Mutations in a minibinder against ClpS

The surface this binder covers has two parts: a pocket bordered by a loop rich in polar residues, and a neighbouring helical face where hydrophobic side chains lie among charged ones. It belongs to ClpS, the adapter protein of the ATP-dependent Clp protease, from the Sinorhizobium/Ensifer group. All structures and outcomes here come from comparing computed models, and none was measured.

The target sequence: MSDNEVAPKRKTRVKPKLERPRLYKVILVNDDYTPRDFVVMVLKAIFRMSEEAGYRVMMTAHKLGTSVVVVCARDIAETKAKEATDLGKEAGFPLMFTTEPEE

The starting binder, 72 residues long: MAKGPEALFVELPGVFPSKDDLLERVDEVFEEFGIDPDDATVSYYKEYNVSFVIFNNPDLEDDFDDILEALQ

Each trial mutates the current lead, the best binder so far, and is judged against it.

The first trial combines M1Y, A7W and V50Y. Binder Met1 fills the pocket among target Leu28, Val39 and Met58, loop residue Ala7 touches target Phe93, and strand residue Val50 meets target Met41. If these were adopted, would they be worth keeping? No, predicted binding declines sharply. The variant has no reliable placement on the target. Three larger side chains may crowd the interface, though their effects cannot be separated.

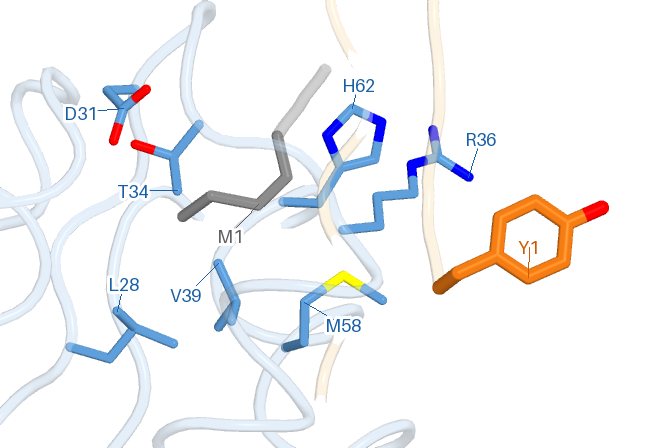
M1Y is overlaid on the earlier pose, with the old side chain gray, the new one orange, and target residues including Leu28, Val39 and Met58 blue. Throughout, dashed lines are the polar contacts of just the one model drawn; a bond that most other predictions lack is treated as absent in the text.

M1K and A2F change the pocket methionine and its neighbour, which rests against target Tyr33. What is the verdict on this pair? Neutral, by prediction, so it is not kept. The binder's tip slides along by one residue: Phe2 takes the pocket, Lys1 moves out by target Asp32 and His62, and Lys3 inherits the backbone hydrogen bonds to target Thr34 and Arg36. One hydrophobic occupant replaces another, which may explain the even result.

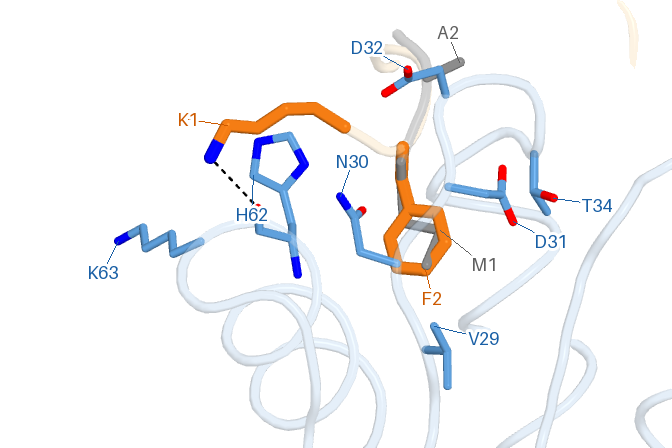
A2F and M1K are shown with target Asn30, Asp31, Asp32 and His62.

Next come A2E, T41W and Y48W. Binder Ala2 lies along the pocket's rim, Thr41 grazes target Glu90, and loop residue Tyr48 touches target Ala45 and Ile46 while hydrogen-bonding to Glu83. Is this variant a weaker or stronger partner? Much weaker, it appears from the model. No dependable contacts emerge, although a glutamate near target Asp31 and Asp32 could be repelled.

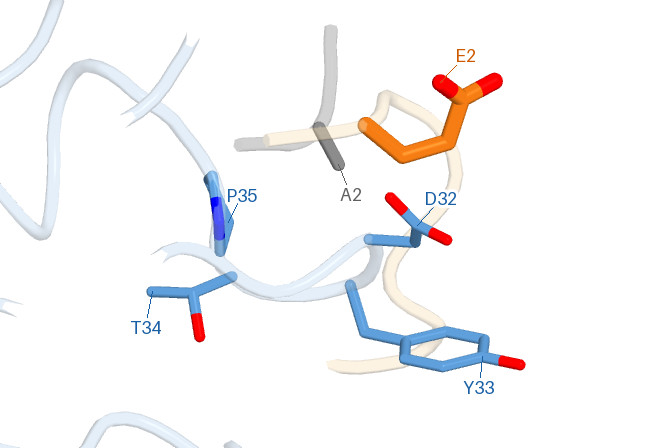
A2E is shown beside target Asp32, Tyr33 and Thr34.

E11V and F52L alter the binder's sheet, where Glu11 touches target Met41 and Phe52 nestles among target Phe38, Met41, Leu87 and Ala91. What consequence do they have for binding? It is predicted to become far weaker. The model cannot settle on a pose. Leucine may be too small to span the patch under the ring, but E11V could also contribute.

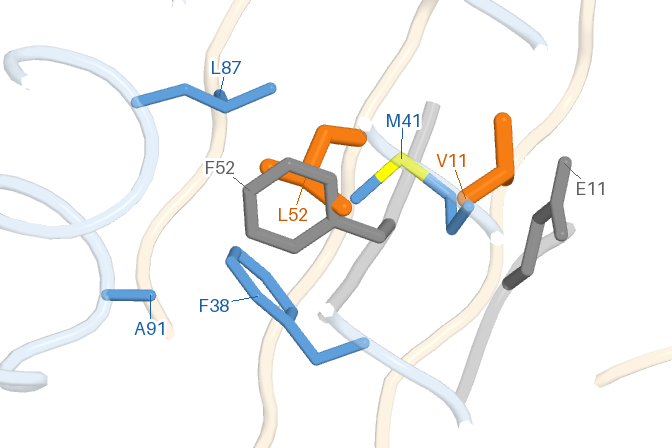
F52L and E11V are shown with target Phe38, Met41, Leu87 and Ala91.

A2F and V50A replace the binder's alanine beside target Tyr33 and its valine against target Met41. True or false: they strengthen binding? False; predicted binding gets weaker. The placement is uncertain, so contacts offer no explanation. A2F was tolerated alongside M1K, which suggests that the accompanying mutations matter.

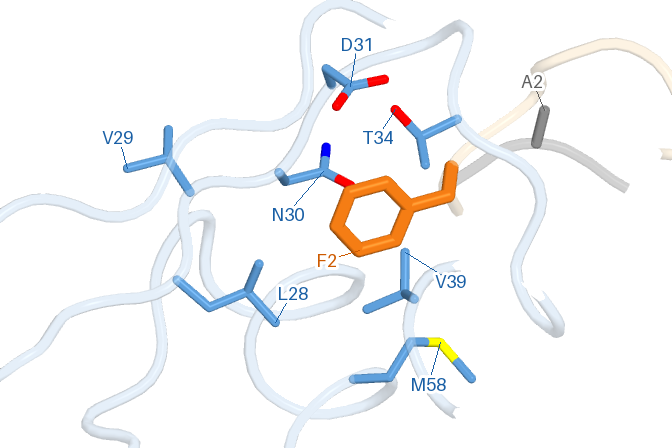
A2F is shown among target Leu28, Val39 and Met58.

E11K reverses the binder's charge next to target Met41, and Y45F removes the hydroxyl from a strand tyrosine that touches target Leu87 and hydrogen-bonds to Glu90. Would these be worth keeping? Not especially; computed binding barely changes. Binder Lys11 still reaches target Met41, and Phe45 lies against target Asp86 and Leu87. The preserved packing may matter more than the lost hydrogen bond.

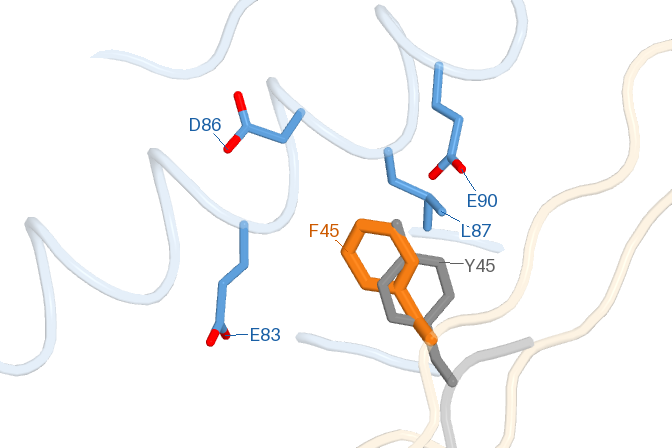
Y45F is shown with target Asp86, Leu87 and Glu90.

P5F and Y48D both fall in binder loops. Pro5 has no lasting contact, while Tyr48 meets target Ala45, Ile46 and Glu83. What is the verdict? Strongly detrimental, the model predicts. It finds no convincing bound arrangement. Aspartate plausibly gives up the ring's packing and repels target Glu83, though losing the proline could also loosen the binder's opening segment.

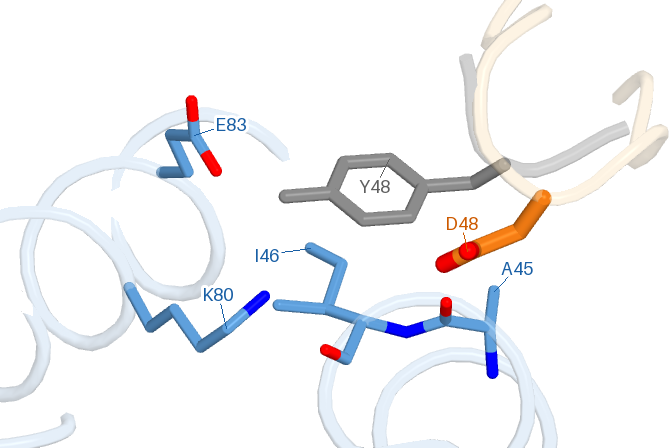
Y48D is overlaid on the earlier pose near target Ala45, Ile46 and Glu83.

S43H and V50A change a strand serine that hydrogen-bonds to target Glu90 and the valine on target Met41. Is this variant a weaker or stronger partner? Apparently neither, by prediction, and the current lead stays. Binder His43 keeps the bond and adds target Leu87, while Ala50 touches target Ala45. Elsewhere, binder Glu11 gains a salt bridge to target Lys44, but Phe52 leaves target Phe38, so gains and losses may cancel.

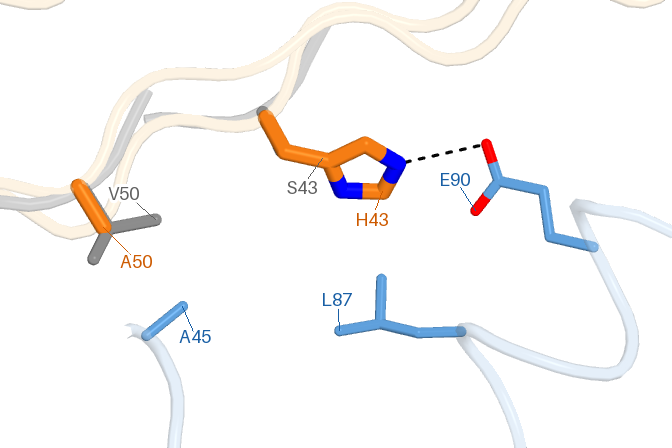
S43H and V50A are shown near target Ala45, Leu87 and Glu90, with the old binder overlaid on the new pose.

E11Y and T41K affect strand residues that touch target Met41 and skim target Glu90, respectively. What do they do to binding? It becomes weaker in the prediction. A lysine might seem well suited to the nearby glutamate, but the pose is too uncertain to show any pairing, and the cause of the decline stays open.

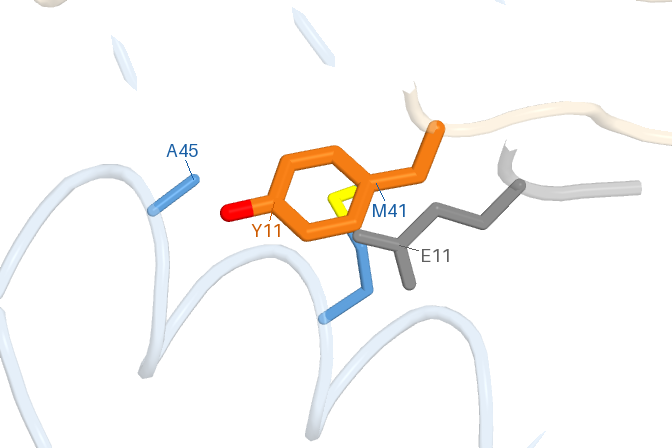
E11Y is shown with target Met41 and Ala45.

M1D, F9E and V50F replace the pocket methionine, a strand phenylalanine lying on target Phe38 and Met41, and the valine that shares Met41 with it. True or false: this set strengthens binding? False; modelled binding gets far weaker. No trustworthy pose remains. Burying carboxylates against hydrophobic surfaces is costly, making either acidic mutation a plausible cause.

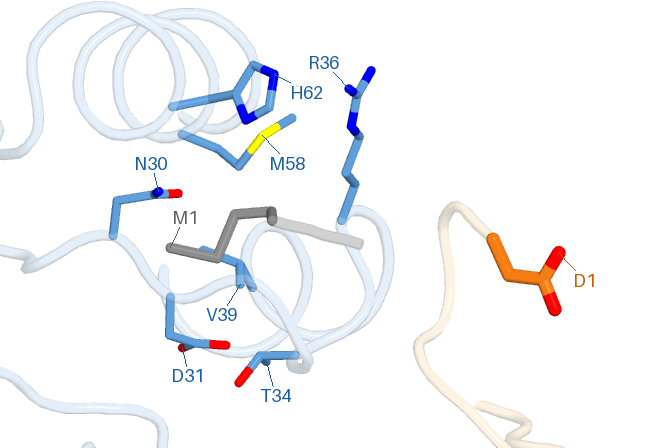
M1D is overlaid on the earlier pose among target Asp31, Val39 and Met58.

F9I and Y48F change the binder's ring on target Phe38 and Met41, and its tyrosine bonded to target Glu83. If adopted, would they be worth keeping? No, predicted binding declines steeply. The binder cannot be placed with confidence. Branched isoleucine may fail to reproduce a flat ring's fit, though this pair does not isolate that effect.

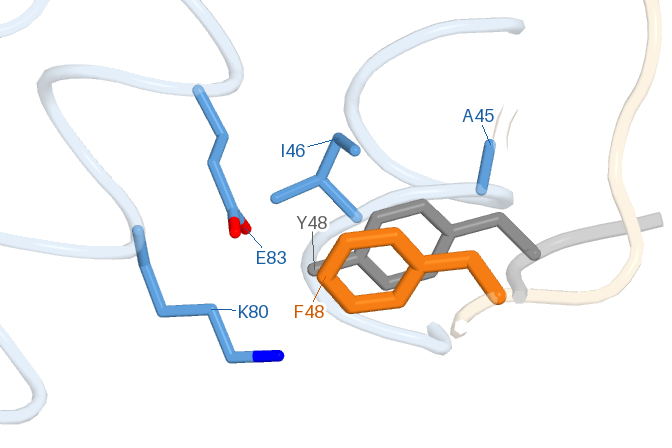
Y48F is shown beside target Ala45, Ile46 and Glu83.

A2F and S43Y put aromatic rings in place of the alanine by target Tyr33 and the serine bonded to target Glu90. What is the verdict? Beneficial, according to the prediction, and this variant becomes the current lead. The pose shifts, and binder Phe2 enters the pocket against target Leu28, Val39, Met58 and Ala61, its backbone hydrogen-bonding to Asn30, Asp31 and His62. Binder Met1 moves toward target Asp32, and Tyr43 rests on target Ala91. A well-filled pocket and added packing on the helical face probably help, but the credit belongs to the pair.

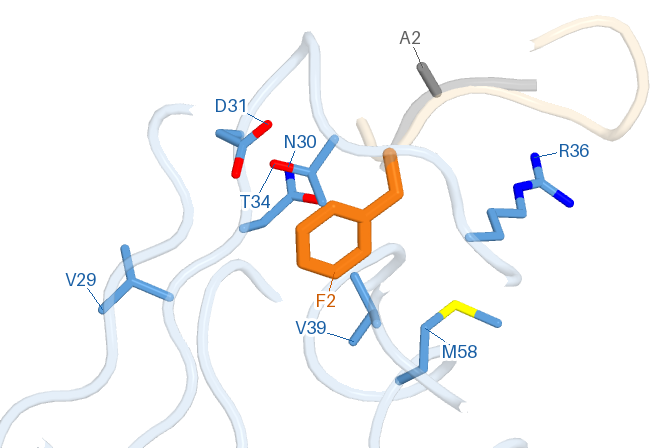
A2F is shown with target Asn30, Asp31, Val39 and Met58.

F2L and F9I make two binder rings aliphatic. Phe2 occupies the pocket, and Phe9 now spans target Pro35, Asp37, Phe38 and Met41. Is this a weaker or stronger partner? Far weaker, the model suggests. Its position on the target is unresolved. Both variants containing F9I fare badly, hinting that hydrophobicity alone is not enough there.

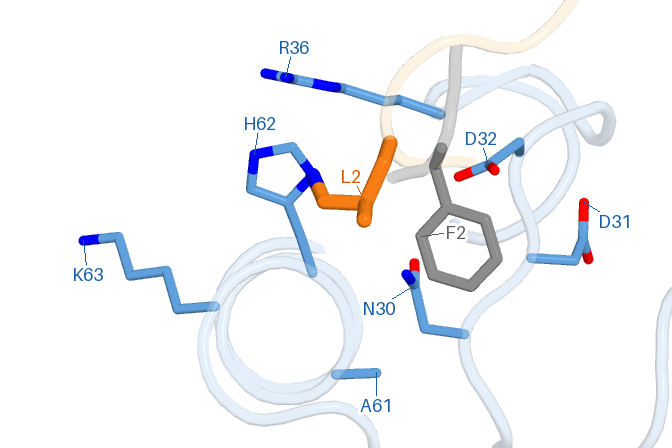
F2L is shown near target Asn30, Asp31 and His62.

Consider M1G, K3N and L68K. Binder Met1 sits at the pocket's mouth by target Asp31, Asp32 and His62, Lys3 leans on target Tyr33, and helix residue Leu68 makes no consistent contact. What consequence do they have? Predicted binding becomes much stronger, and all three join the current lead. Gly1 retains a backbone bond to target Asp32, Asn3 keeps its predecessor's contacts, and Lys68 only brushes target Asp37. These contacts do not explain so large a gain, though less crowding at the mouth or a favorable charge near Asp37 might contribute.

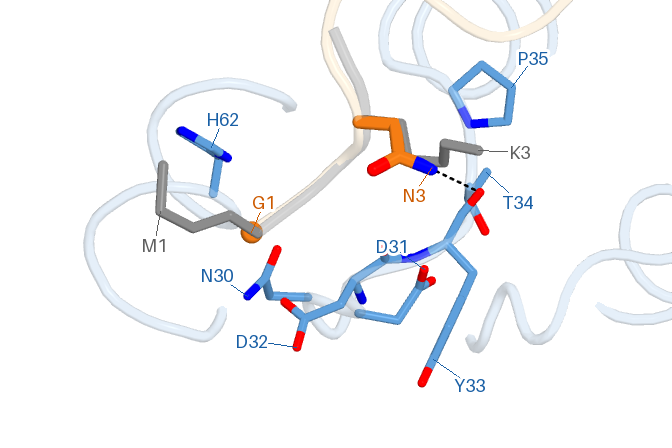
K3N and M1G are shown with target Asp32, Tyr33 and His62.

N3D, F9D and F52I change the binder's asparagine on target Tyr33 and the two rings that share target Phe38 and Met41. True or false: they strengthen binding? False; it is expected to get far weaker. The model gives no credible pose. Removing both rings probably strips the hydrophobic centre of the interface, while the new aspartates would face an already acidic region.

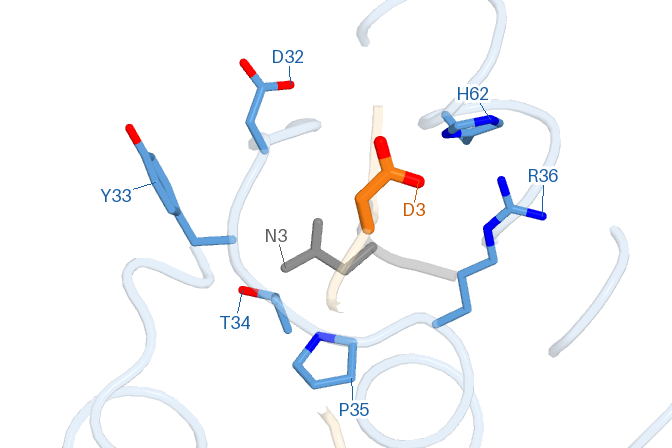
N3D is shown beside target Asp32, Tyr33 and Arg36.

N3R changes that same asparagine, and Y45M replaces the binder tyrosine that touches target Leu87 and bonds to Glu90. Would they be worth keeping? Yes, predicted binding improves, and both pass into the current lead. Arg3 preserves the contact with target Tyr33 and the backbone bonds, while Met45 lies against target Leu87 and Glu90. Binder Glu11 gains a salt bridge to target Lys44, and Tyr48 trades its bond to target Glu83 for contact with Leu87. Flexible methionine may let the sheet settle, and arginine may suit the acidic loop, but neither is tested alone.

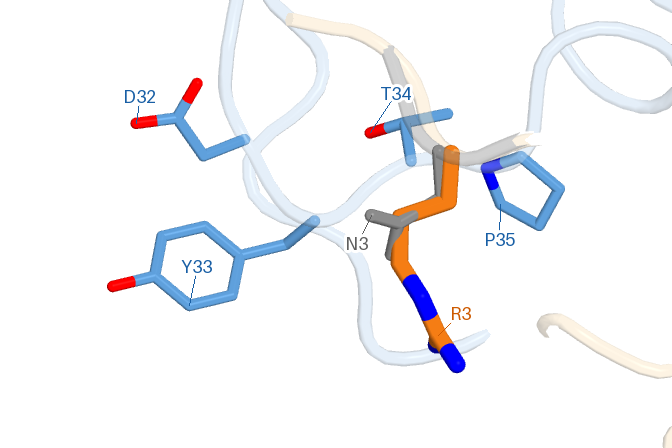
N3R is shown with target Asp32, Tyr33, Thr34 and Pro35.

F2W, A7I and F9W enlarge the binder's pocket residue, its alanine now on target Pro35, and its ring over target Phe38 and Met41. What is the verdict? Strongly detrimental in the prediction. Yet Trp2 reaches target Val29 and Leu95, Ile7 adds target Phe93, and Trp9 hydrogen-bonds to target Asp37. The salt bridges from binder Glu11 and Lys68 to target Lys44 and Asp37 disappear. Their loss, or strain from the added bulk, may outweigh the extra contacts.

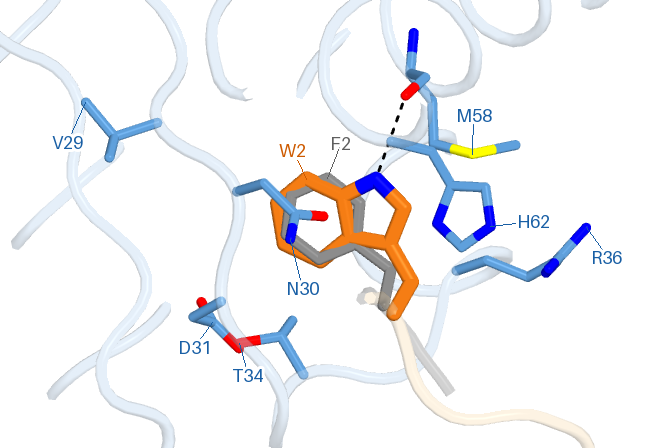
F2W is shown among target Val29, Asn30, Met58 and His62.

F2H and Y48K replace the pocket phenylalanine and the loop tyrosine resting on target Ile46 and Leu87. Is this variant a weaker or stronger partner? Much weaker, it appears from the computation. Binder His2 hydrogen-bonds to target Asp31 but no longer reaches Met58, Ala61 or His62. Binder Lys48 forms a salt bridge with target Glu83 and gives up the ring's packing. The new polar bonds seem a poor exchange for hydrophobic contact.

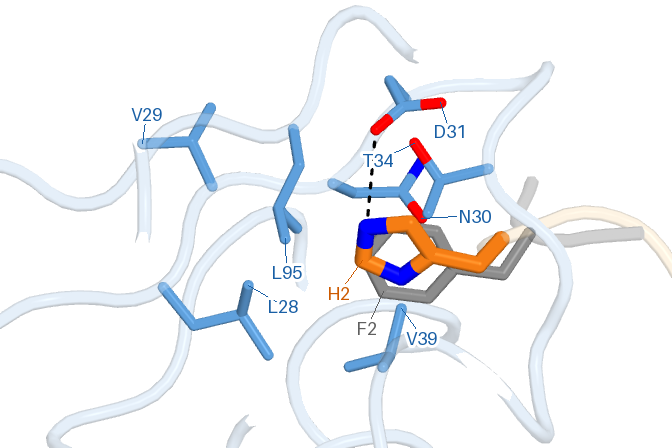
F2H is shown with target Leu28, Asp31 and Val39.

The best design overall carries M1G, A2F, K3R, S43Y, Y45M and L68K. It has a confidently modelled interface and is predicted to bind far better than the start.

Its sequence: GFRGPEALFVELPGVFPSKDDLLERVDEVFEEFGIDPDDATVYYMKEYNVSFVIFNNPDLEDDFDDIKEALQ

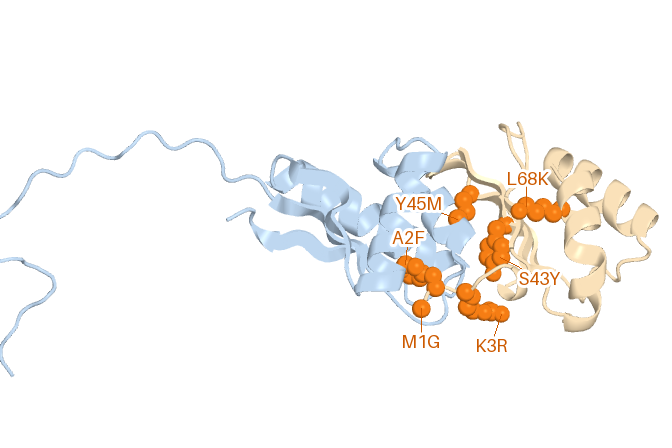
The final complex is shown with the target pale blue, the binder pale orange, and side chains that differ from the start as orange spheres.

The predictions favor a binder that places Phe2 in the ClpS pocket, flanked by Gly1 and Arg3, with its backbone hydrogen-bonded along the target's rim from Asn30 to Arg36. On the helical face, they favor phenylalanines at binder positions 9 and 52 over target Phe38 and Met41, supported by Val50. Binder Tyr43, Met45 and Tyr48 extend the packing across target Ala91, Leu87 and Ile46, while binder Glu11 and Lys68 pair with opposite charges on target Lys44 and Asp37.

The predictions disfavor variants with acidic side chains at binder positions 1 to 3 or 9, with charged residues at 48, or with aliphatic replacements for the rings at 2, 9 and 52. Variants with histidine or tryptophan in the pocket also fare poorly, despite new hydrogen bonds. Because every trial changes several residues, these preferences are best supported as combinations.